# Tuning a nanobody against a bacterial thioesterase domain protein

The target is a bacterial thioesterase domain-containing protein: MPATDFVDDLGIQPRGFIDGNYVIELEINPRHLNVGGIVHGGVICSLLDTALARSFFYALPGKQLSAATLEMKVNFLGSAKEGILKASGRVVNRTKRTAYVEGLVENGQGRVLARGSATMMLFEESRVR

The starting binder is a 125-residue nanobody: QVQLQESGGGLVQAGGSLRLSCAASGRTLFLAVMGWFRQAPGKEREFVAAISFFGGVKKYVDSVKGRFTISRDNSKNTVYLEMNSLKPEDTAVYYCGAAENDLDAFERGEPDFYWGQGTQVTVSS

Backbone model:
């Protein structure tokens, strides 16, 4: 098999930039649920981490650079059992090597399930540490 | 804090069209719901339309369905109401509103939302 990452294995599907916000989707299935029958908080965190990081990384022009999440905060505001979840992130502010990003996860009925923010750091791939 | 600024109101003849705009500003601008209410003289404020953050859910009061279209541009944090086939009963002050998390609560007109100052729409015969 070609290389598959955690994001692909969860079933997260990219939709690209829409109105300046990076968008991803996930169709809920039983493997995403916790023992109580609702979407696992870890899945929600994975949606946010992916949306937040890609909103920064895929918007970068120029050099080969790596990006890392330094800090992420998640507020869980609702639950879901089924349907399609959408997540989006965008850069709120940036410096030369950092960015503050914000995002949310919404169900198919216009209810926010979680909000998140993160500090992202940019590294040059070939630089000495 | 979120601040909402409406524009696009005015006087129009029956059968005409107007496009309202409302821009949101503030440091955290992921507004899950944006929409419109209106208030005619001597009447209570009524729900007109709302749209979810991703645009997949749009709701309208029955009296405007097929005539009004709500949309949003998240790159500008702006919601629009395109009003076609306007009738004299559409005359009202139109208020932009926003809610952080819950479109159904917004539709019910719950009081803990952000509101603009309103823009007058007057439809003459």
């Amino acid at each position: 098999m070609p290389a598959t990452d955690f994001v692909d294995d969860l079933g997260i599907q990219p939709r690209g930039f829409i109105d300046g916000n990076y968008v991803i989707e996930l169709e809920i299935n039983p493997r995403h649920l916790n023992v109580g029958g609702i979407v696992h908080g870890g899945v929600i965190c994975s949606l946010l981490d992916t949306a937040l990081a890609r909103s920064f990384f895929y918007a970068l022009p120029g050099k080969q650079l790596s990006a890392a999440t330094l800090e992420m905060k998640v507020n869980f505001l609702g639950s879901a059992k089924e349907g399609i979840l959408k997540a989006s992130g965008r850069v709120v502010n940036r410096t030369k090597r950092t960015a503050y990003v914000e995002g949310l996860v919404e169900n198919g009925q216009g209810r926010v399930l979680a909000r998140g923010s993160a500090t992202m750091m940019l590294f040059e791939e070939s630089r000495v540490r | 804090q979120v601040q909402l600024q409406e524009s696009g109101g005015g006087l129009v003849q029956a059968g005409g069209s107007l496009r309202l705009s409302c821009a949101a500003s503030g440091r955290t601008l992921f507004l899950a719901v944006m929409g419109w209410f209106r208030q005619a003289p001597g009447k209570e404020r009524e729900f007109v339309a709302a749209i979810s953050f991703f645009g997949g859910v749009k709701k309208y009061v029955d009296s405007v369905k097929g005539r009004f279209t709500i949309s949003r541009d998240n790159s500008k944090n702006t919601v629009y109401l395109e009003m076609n086939s306007l009738k004299p009963e559409d005359t009202a002050v139109y208020y932009c509103g926003a809610a952080e998390n819950d479109l159904d609560a917004f539709e019910r007109g719950e009081p803990d939302f952000y509101w603009g100052q309103g823009t007058q729409v007057t439809v003459s015969s």

The site is a patch of β-strands bordered by loops. The target's strands offer hydrophobic Val23 and Leu104 among charged Lys86, Arg90, Glu102, Glu106 and Arg115, while its loops supply Asp19 and the stretch from Gly108 to Val112. Both chains are numbered sequentially, without an antibody numbering scheme.

All structures and binding outcomes here are computed; none is measured. Each variant is built on, and compared with, the best design so far, called the baseline.

## The three CDRs across the strands

F30D, in CDR1, leaves predicted binding about the same. The binder's Phe30 lies against target Gly89, Arg90, Glu102, Gly103 and Leu104, whereas aspartate only grazes target Arg115. Binder Leu29 and Phe53 pick up new contacts, which may compensate for the missing ring. The baseline keeps Phe30.

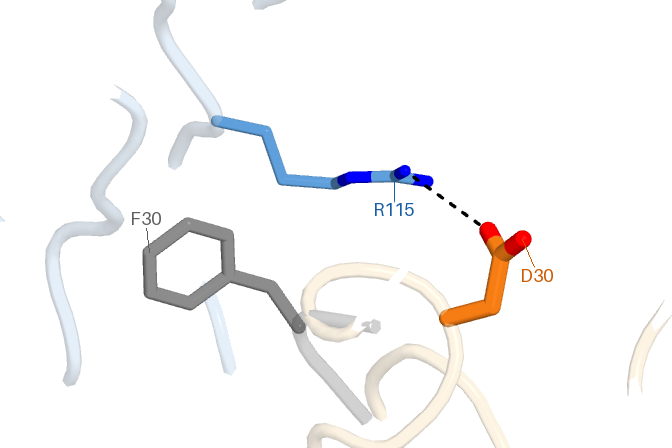
F30D near target Arg115, with the old binder laid onto the new pose; close-ups show the old side chain in gray, the new in orange and target residues in blue. Each close-up shows one of several predicted models, with close polar atoms joined by dashes; the discussion ignores those that don't recur across predictions.

With V57Q, in CDR2, the nanobody is less likely to bind, by the model. Its Val57 rests against target Gln109, and the variant has no reliable pose. A compact nonpolar side chain may suit this loop better than a longer, flexible amide.

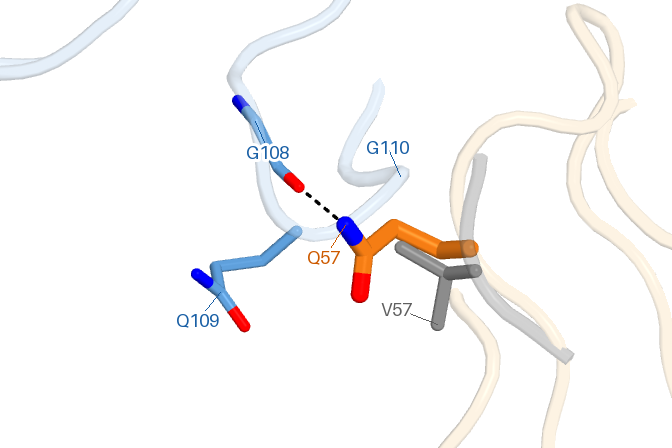
V57Q beside target Gly108, Gln109 and Gly110.

F53H/V57P/E100R weakens predicted binding. In the baseline, binder Phe53 covers target Leu104, Val57 meets target Gln109, and the Glu100 backbone hydrogen-bonds to target Arg115. The variant cannot be placed with confidence. Histidine is more polar, proline constrains the backbone and arginine could repel Arg115, but their effects cannot be separated.

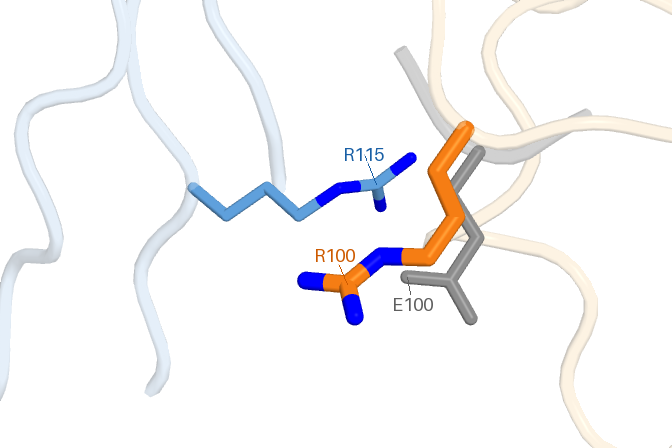
E100R near target Arg115, with the variant laid onto the earlier design's pose.

A32D makes binding less likely in the model. Binder Ala32 sits just within reach of target Glu106, Val112 and Arg115. No dependable pose emerges, but aspartate may be hard to accommodate beside an acid and a hydrophobic side chain.

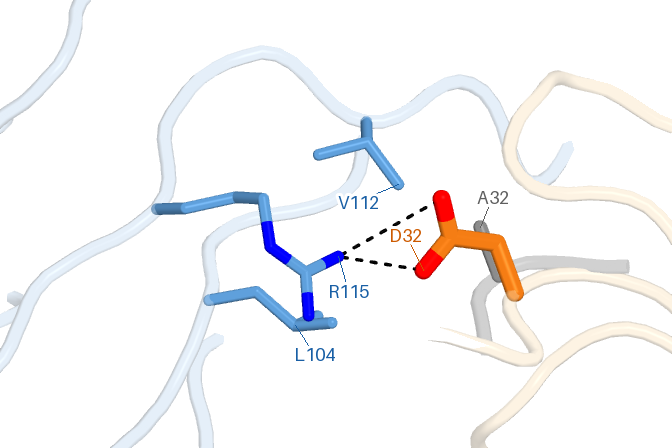
A32D with target Leu104, Val112 and Arg115.

G56S strengthens predicted binding and becomes the baseline. Binder Gly56 has no consistent target contact, while serine lightly brushes target Lys86 and Glu106. A small hydroxyl plausibly suits these charged neighbors, and replacing glycine may also steady CDR2.

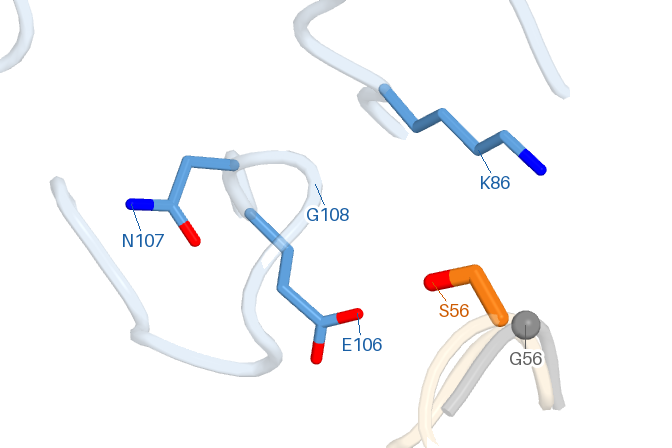
G56S near target Lys86, Glu106, Asn107 and Gly108.

F30W/L103I/D112N is more likely to bind, by the model, and all three substitutions carry forward. Binder Trp30 covers much the same surface as phenylalanine, adding packing against target Arg115 and a hydrogen bond to target Glu102; unlike phenylalanine, it has a ring NH to donate. Binder Ile103 nestles against target Gly110 and forms a backbone hydrogen bond with it, where leucine made only glancing contact. Binder position 112 has no steady contact either way. The gain cannot be assigned to any one substitution.

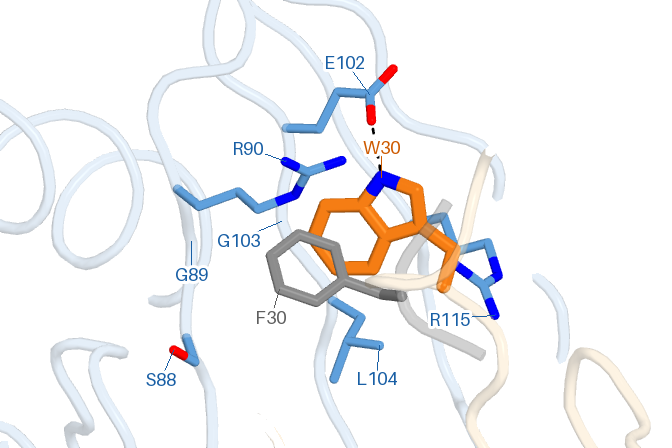
F30W among target residues including Arg90, Glu102, Leu104 and Arg115.

## The hydrophobic patch and its flanking CDRs

Predicted binding is far weaker with F54L. The binder's Phe54 spans target Val23, Lys86, Ala87, Ser88, Leu104 and Glu106, and the leucine variant finds no convincing pose. Since leucine is also hydrophobic, the ring's breadth and flatness probably matter.

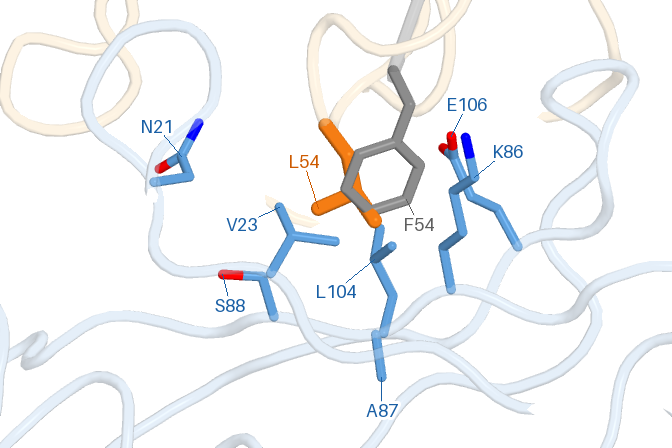
F54L among target residues including Val23, Lys86, Leu104 and Glu106.

L29I/V33T/E100D leaves the nanobody much less likely to bind, according to the model. Beforehand, binder Leu29 leans on target Arg90, Val33 skims target Gly110, and the Glu100 backbone bonds to target Arg115. Afterward, the pose is uncertain. These conservative-looking changes may alter loop shape, but the contacts do not explain so large a loss.

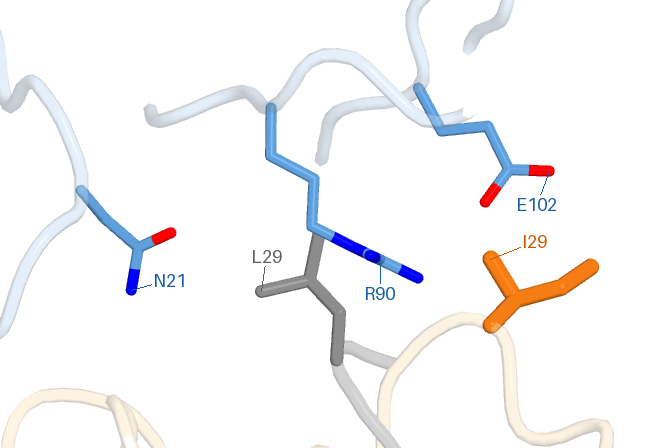
L29I near target Asn21, Arg90 and Glu102, with the variant laid onto the earlier design's pose.

## The base of CDR3

N112D/F113L gives stronger predicted binding and is the new baseline, restoring the binder's original Asp112 alongside a new Leu113. Neither position consistently touches the target before or after, so contacts do not explain the gain. An indirect effect on CDR3's shape is possible.

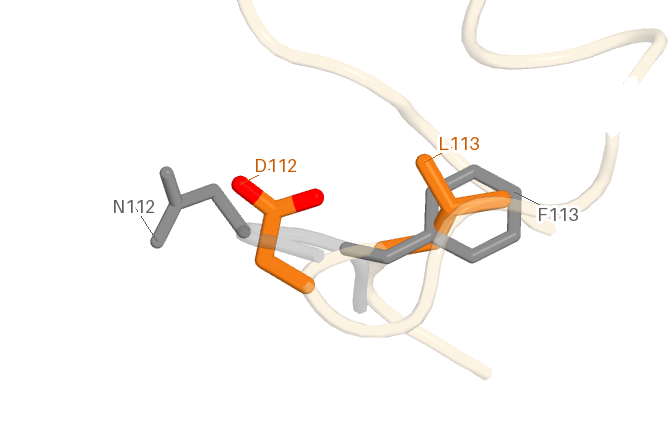
N112D/F113L, with no target residue close enough to be drawn.

## CDR2 around target Lys86 and Glu106

F53A/F54L sharply weakens predicted binding. Binder Ala53 still touches target Leu104 but lacks the backbone hydrogen bond to Glu106, and binder Leu54 no longer reaches target Val23. The baseline's hydrogen bonds from binder Ser56 to target Lys86 and from framework Ser75 to target Asp19 also disappear. Because F54L is so costly alone, the share due to F53A is unclear.

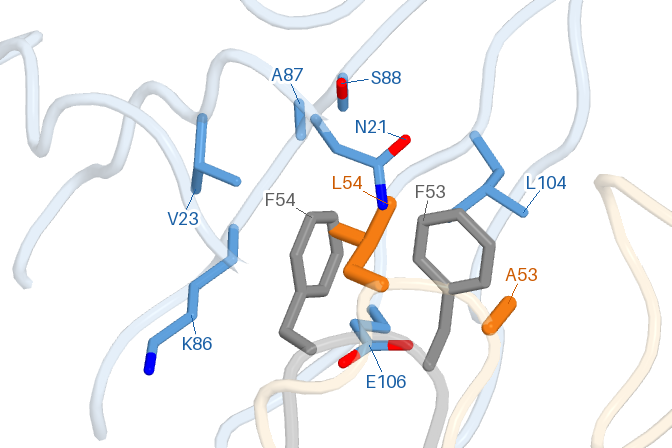
F53A/F54L with target residues including Val23, Lys86, Leu104 and Glu106.

By the model, S52R/S56L is far less likely to bind. Binder Ser52 lies at the fringe of target Glu106 and Gly110, and Ser56 hydrogen-bonds to target Lys86. Leucine's side chain cannot make that bond, and both replacements may crowd CDR2, though there is no trustworthy pose to confirm it.

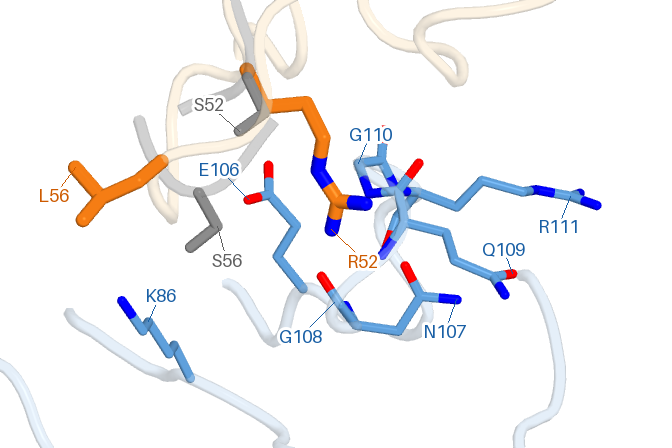
S52R/S56L near target Lys86 and Glu106 through Arg111, with the variant laid onto the earlier design's pose.

F54L, now on the baseline carrying Leu113, again makes predicted binding much weaker. Binder Phe54 occupies the same patch as before, and leucine again yields no reliable placement. The preference for the ring persists despite the CDR3 changes.

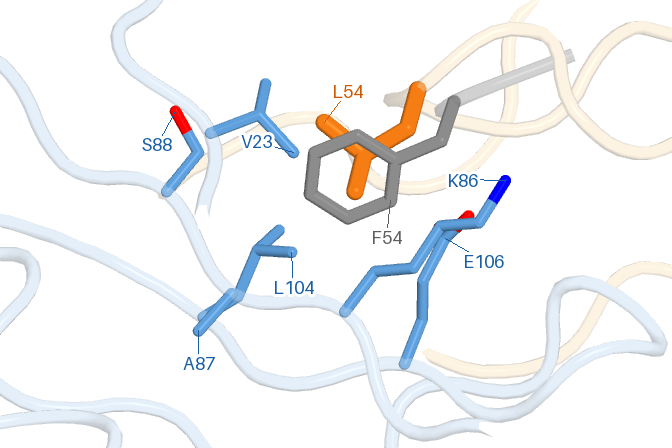
F54L with target Val23, Lys86, Ala87, Ser88, Leu104 and Glu106.

## The CDRs and the site's charged rim

T28E lowers the modelled likelihood of binding. Binder Thr28 hydrogen-bonds to target Arg90. Glutamate might be expected to pair with that arginine, yet it loses the bond and only grazes target Glu102, another acid. The bond between binder Ser56 and target Lys86 also goes, suggesting an effect beyond CDR1.

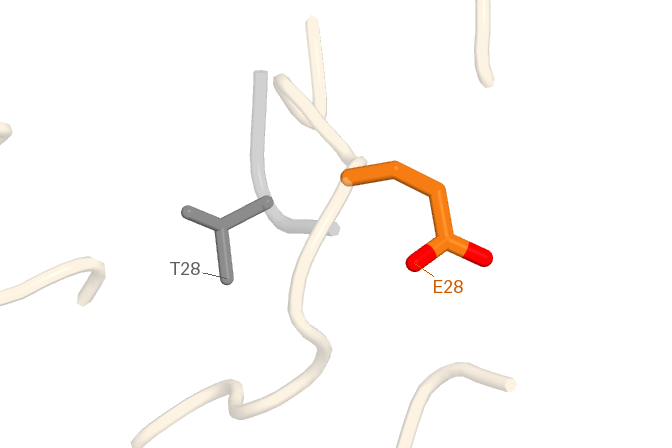
T28E, with the old binder laid onto the new pose and no target residue close enough to be drawn.

For W30V/S56Y/D102T, predicted binding is far weaker. In this baseline, binder Trp30 engages only target Arg115, Ser56 bonds to target Lys86, and Asp102 forms a salt bridge with target Arg111. The variant's pose is unresolved. Valine offers less surface, tyrosine adds bulk and threonine removes the charge, and any of these could contribute.

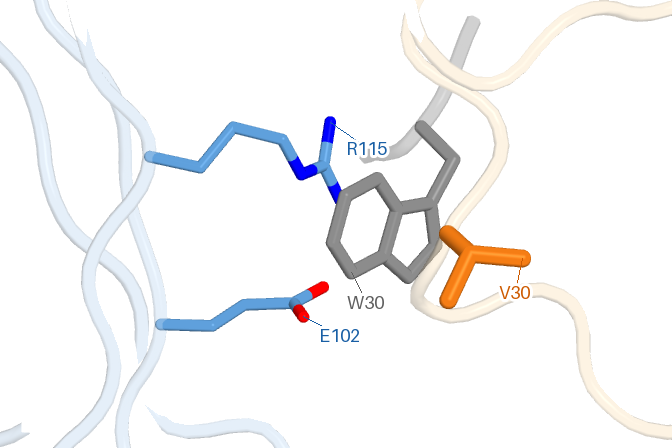
W30V near target Glu102 and Arg115.

The model finds I103S much less likely to bind. Binder Ile103 sits against target Gly110, with a hydrogen bond between their backbones, and the serine variant has no well-defined pose. Serine could in principle keep that bond, so the nonpolar side chain probably supplies packing or holds CDR3 in position.

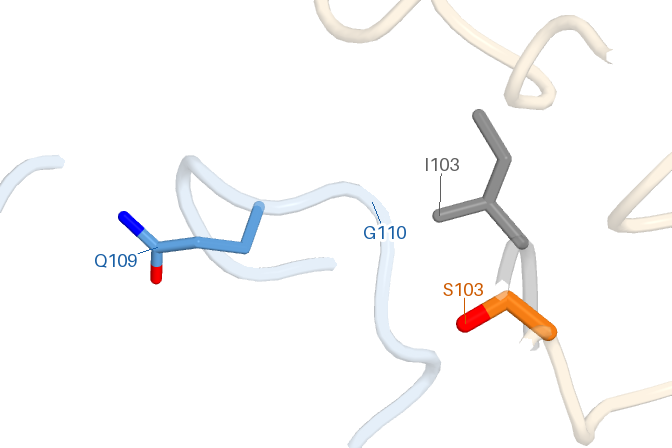
I103S beside target Gln109 and Gly110.

A32Y/F54L/D104R greatly weakens predicted binding. Binder Tyr32 loses alanine's light contacts, and Leu54 misses target Val23. Binder Arg104 brings positive charge near target Arg111, where aspartate had no steady contact. Binder Ser56 switches its hydrogen bond from target Lys86 to Glu106, while binder Ser75 and Asn101 lose bonds to target Asp19 and Arg115, respectively. F54L could account for a large loss alone, leaving the other two effects uncertain.

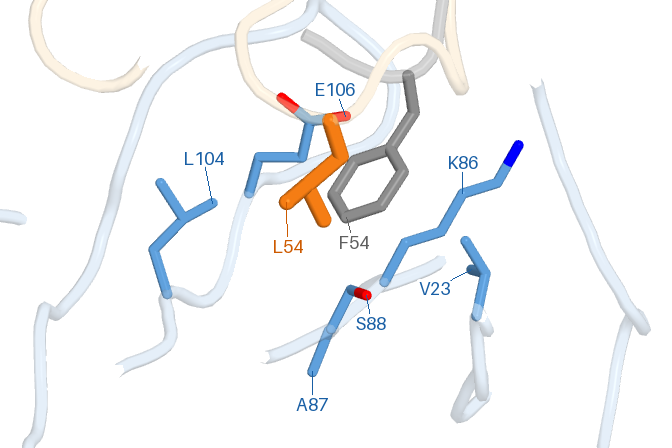
F54L among target Val23, Lys86, Ala87, Ser88, Leu104 and Glu106.

## The whole interface

The best design carries F30W/G56S/L103I/F113L: QVQLQESGGGLVQAGGSLRLSCAASGRTLWLAVMGWFRQAPGKEREFVAAISFFGSVKKYVDSVKGRFTISRDNSKNTVYLEMNSLKPEDTAVYYCGAAENDIDAFERGEPDLYWGQGTQVTVSS

Its predicted binding is far stronger than the starting nanobody's, and its interface is modelled with moderate confidence.

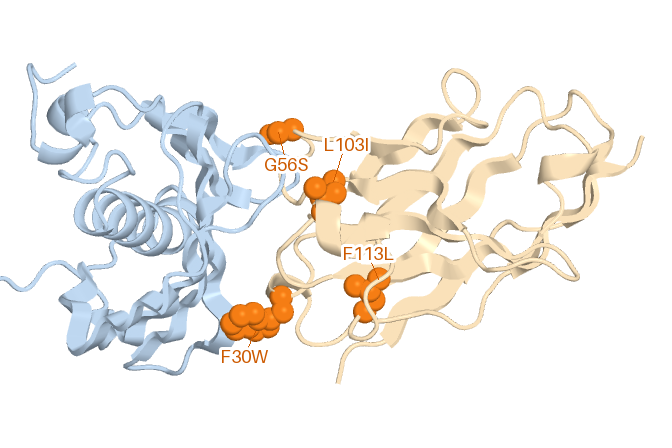
The final complex, with the target pale blue, the binder pale orange and side chains that differ from the start as orange spheres.

The predictions favor a binder that lays a broad aromatic ring, Phe54, across the target's Val23 and Leu104, with Phe53 alongside. Nearby, they prefer a small polar serine at binder position 56, facing target Lys86, and compact valine at 57. In CDR1, they favor Thr28 bonding to target Arg90 and a small, uncharged Ala32. Binder Trp30 belongs to an improved combination, although aspartate's near-neutral result suggests a ring is not essential there.

In CDR3, the favored design sets nonpolar Ile103 against target Gly110 and acidic Asp102 against target Arg111, while binder Glu100 and Asn101 hydrogen-bond to target Arg115. The clearest binder substitutions to avoid are F54L and I103S, followed by T28E, A32D and V57Q. Bulky side chains at binder positions 52 and 56, and positive charges near the target's arginines, also look unfavorable in the predictions, though that evidence comes only from combined substitutions.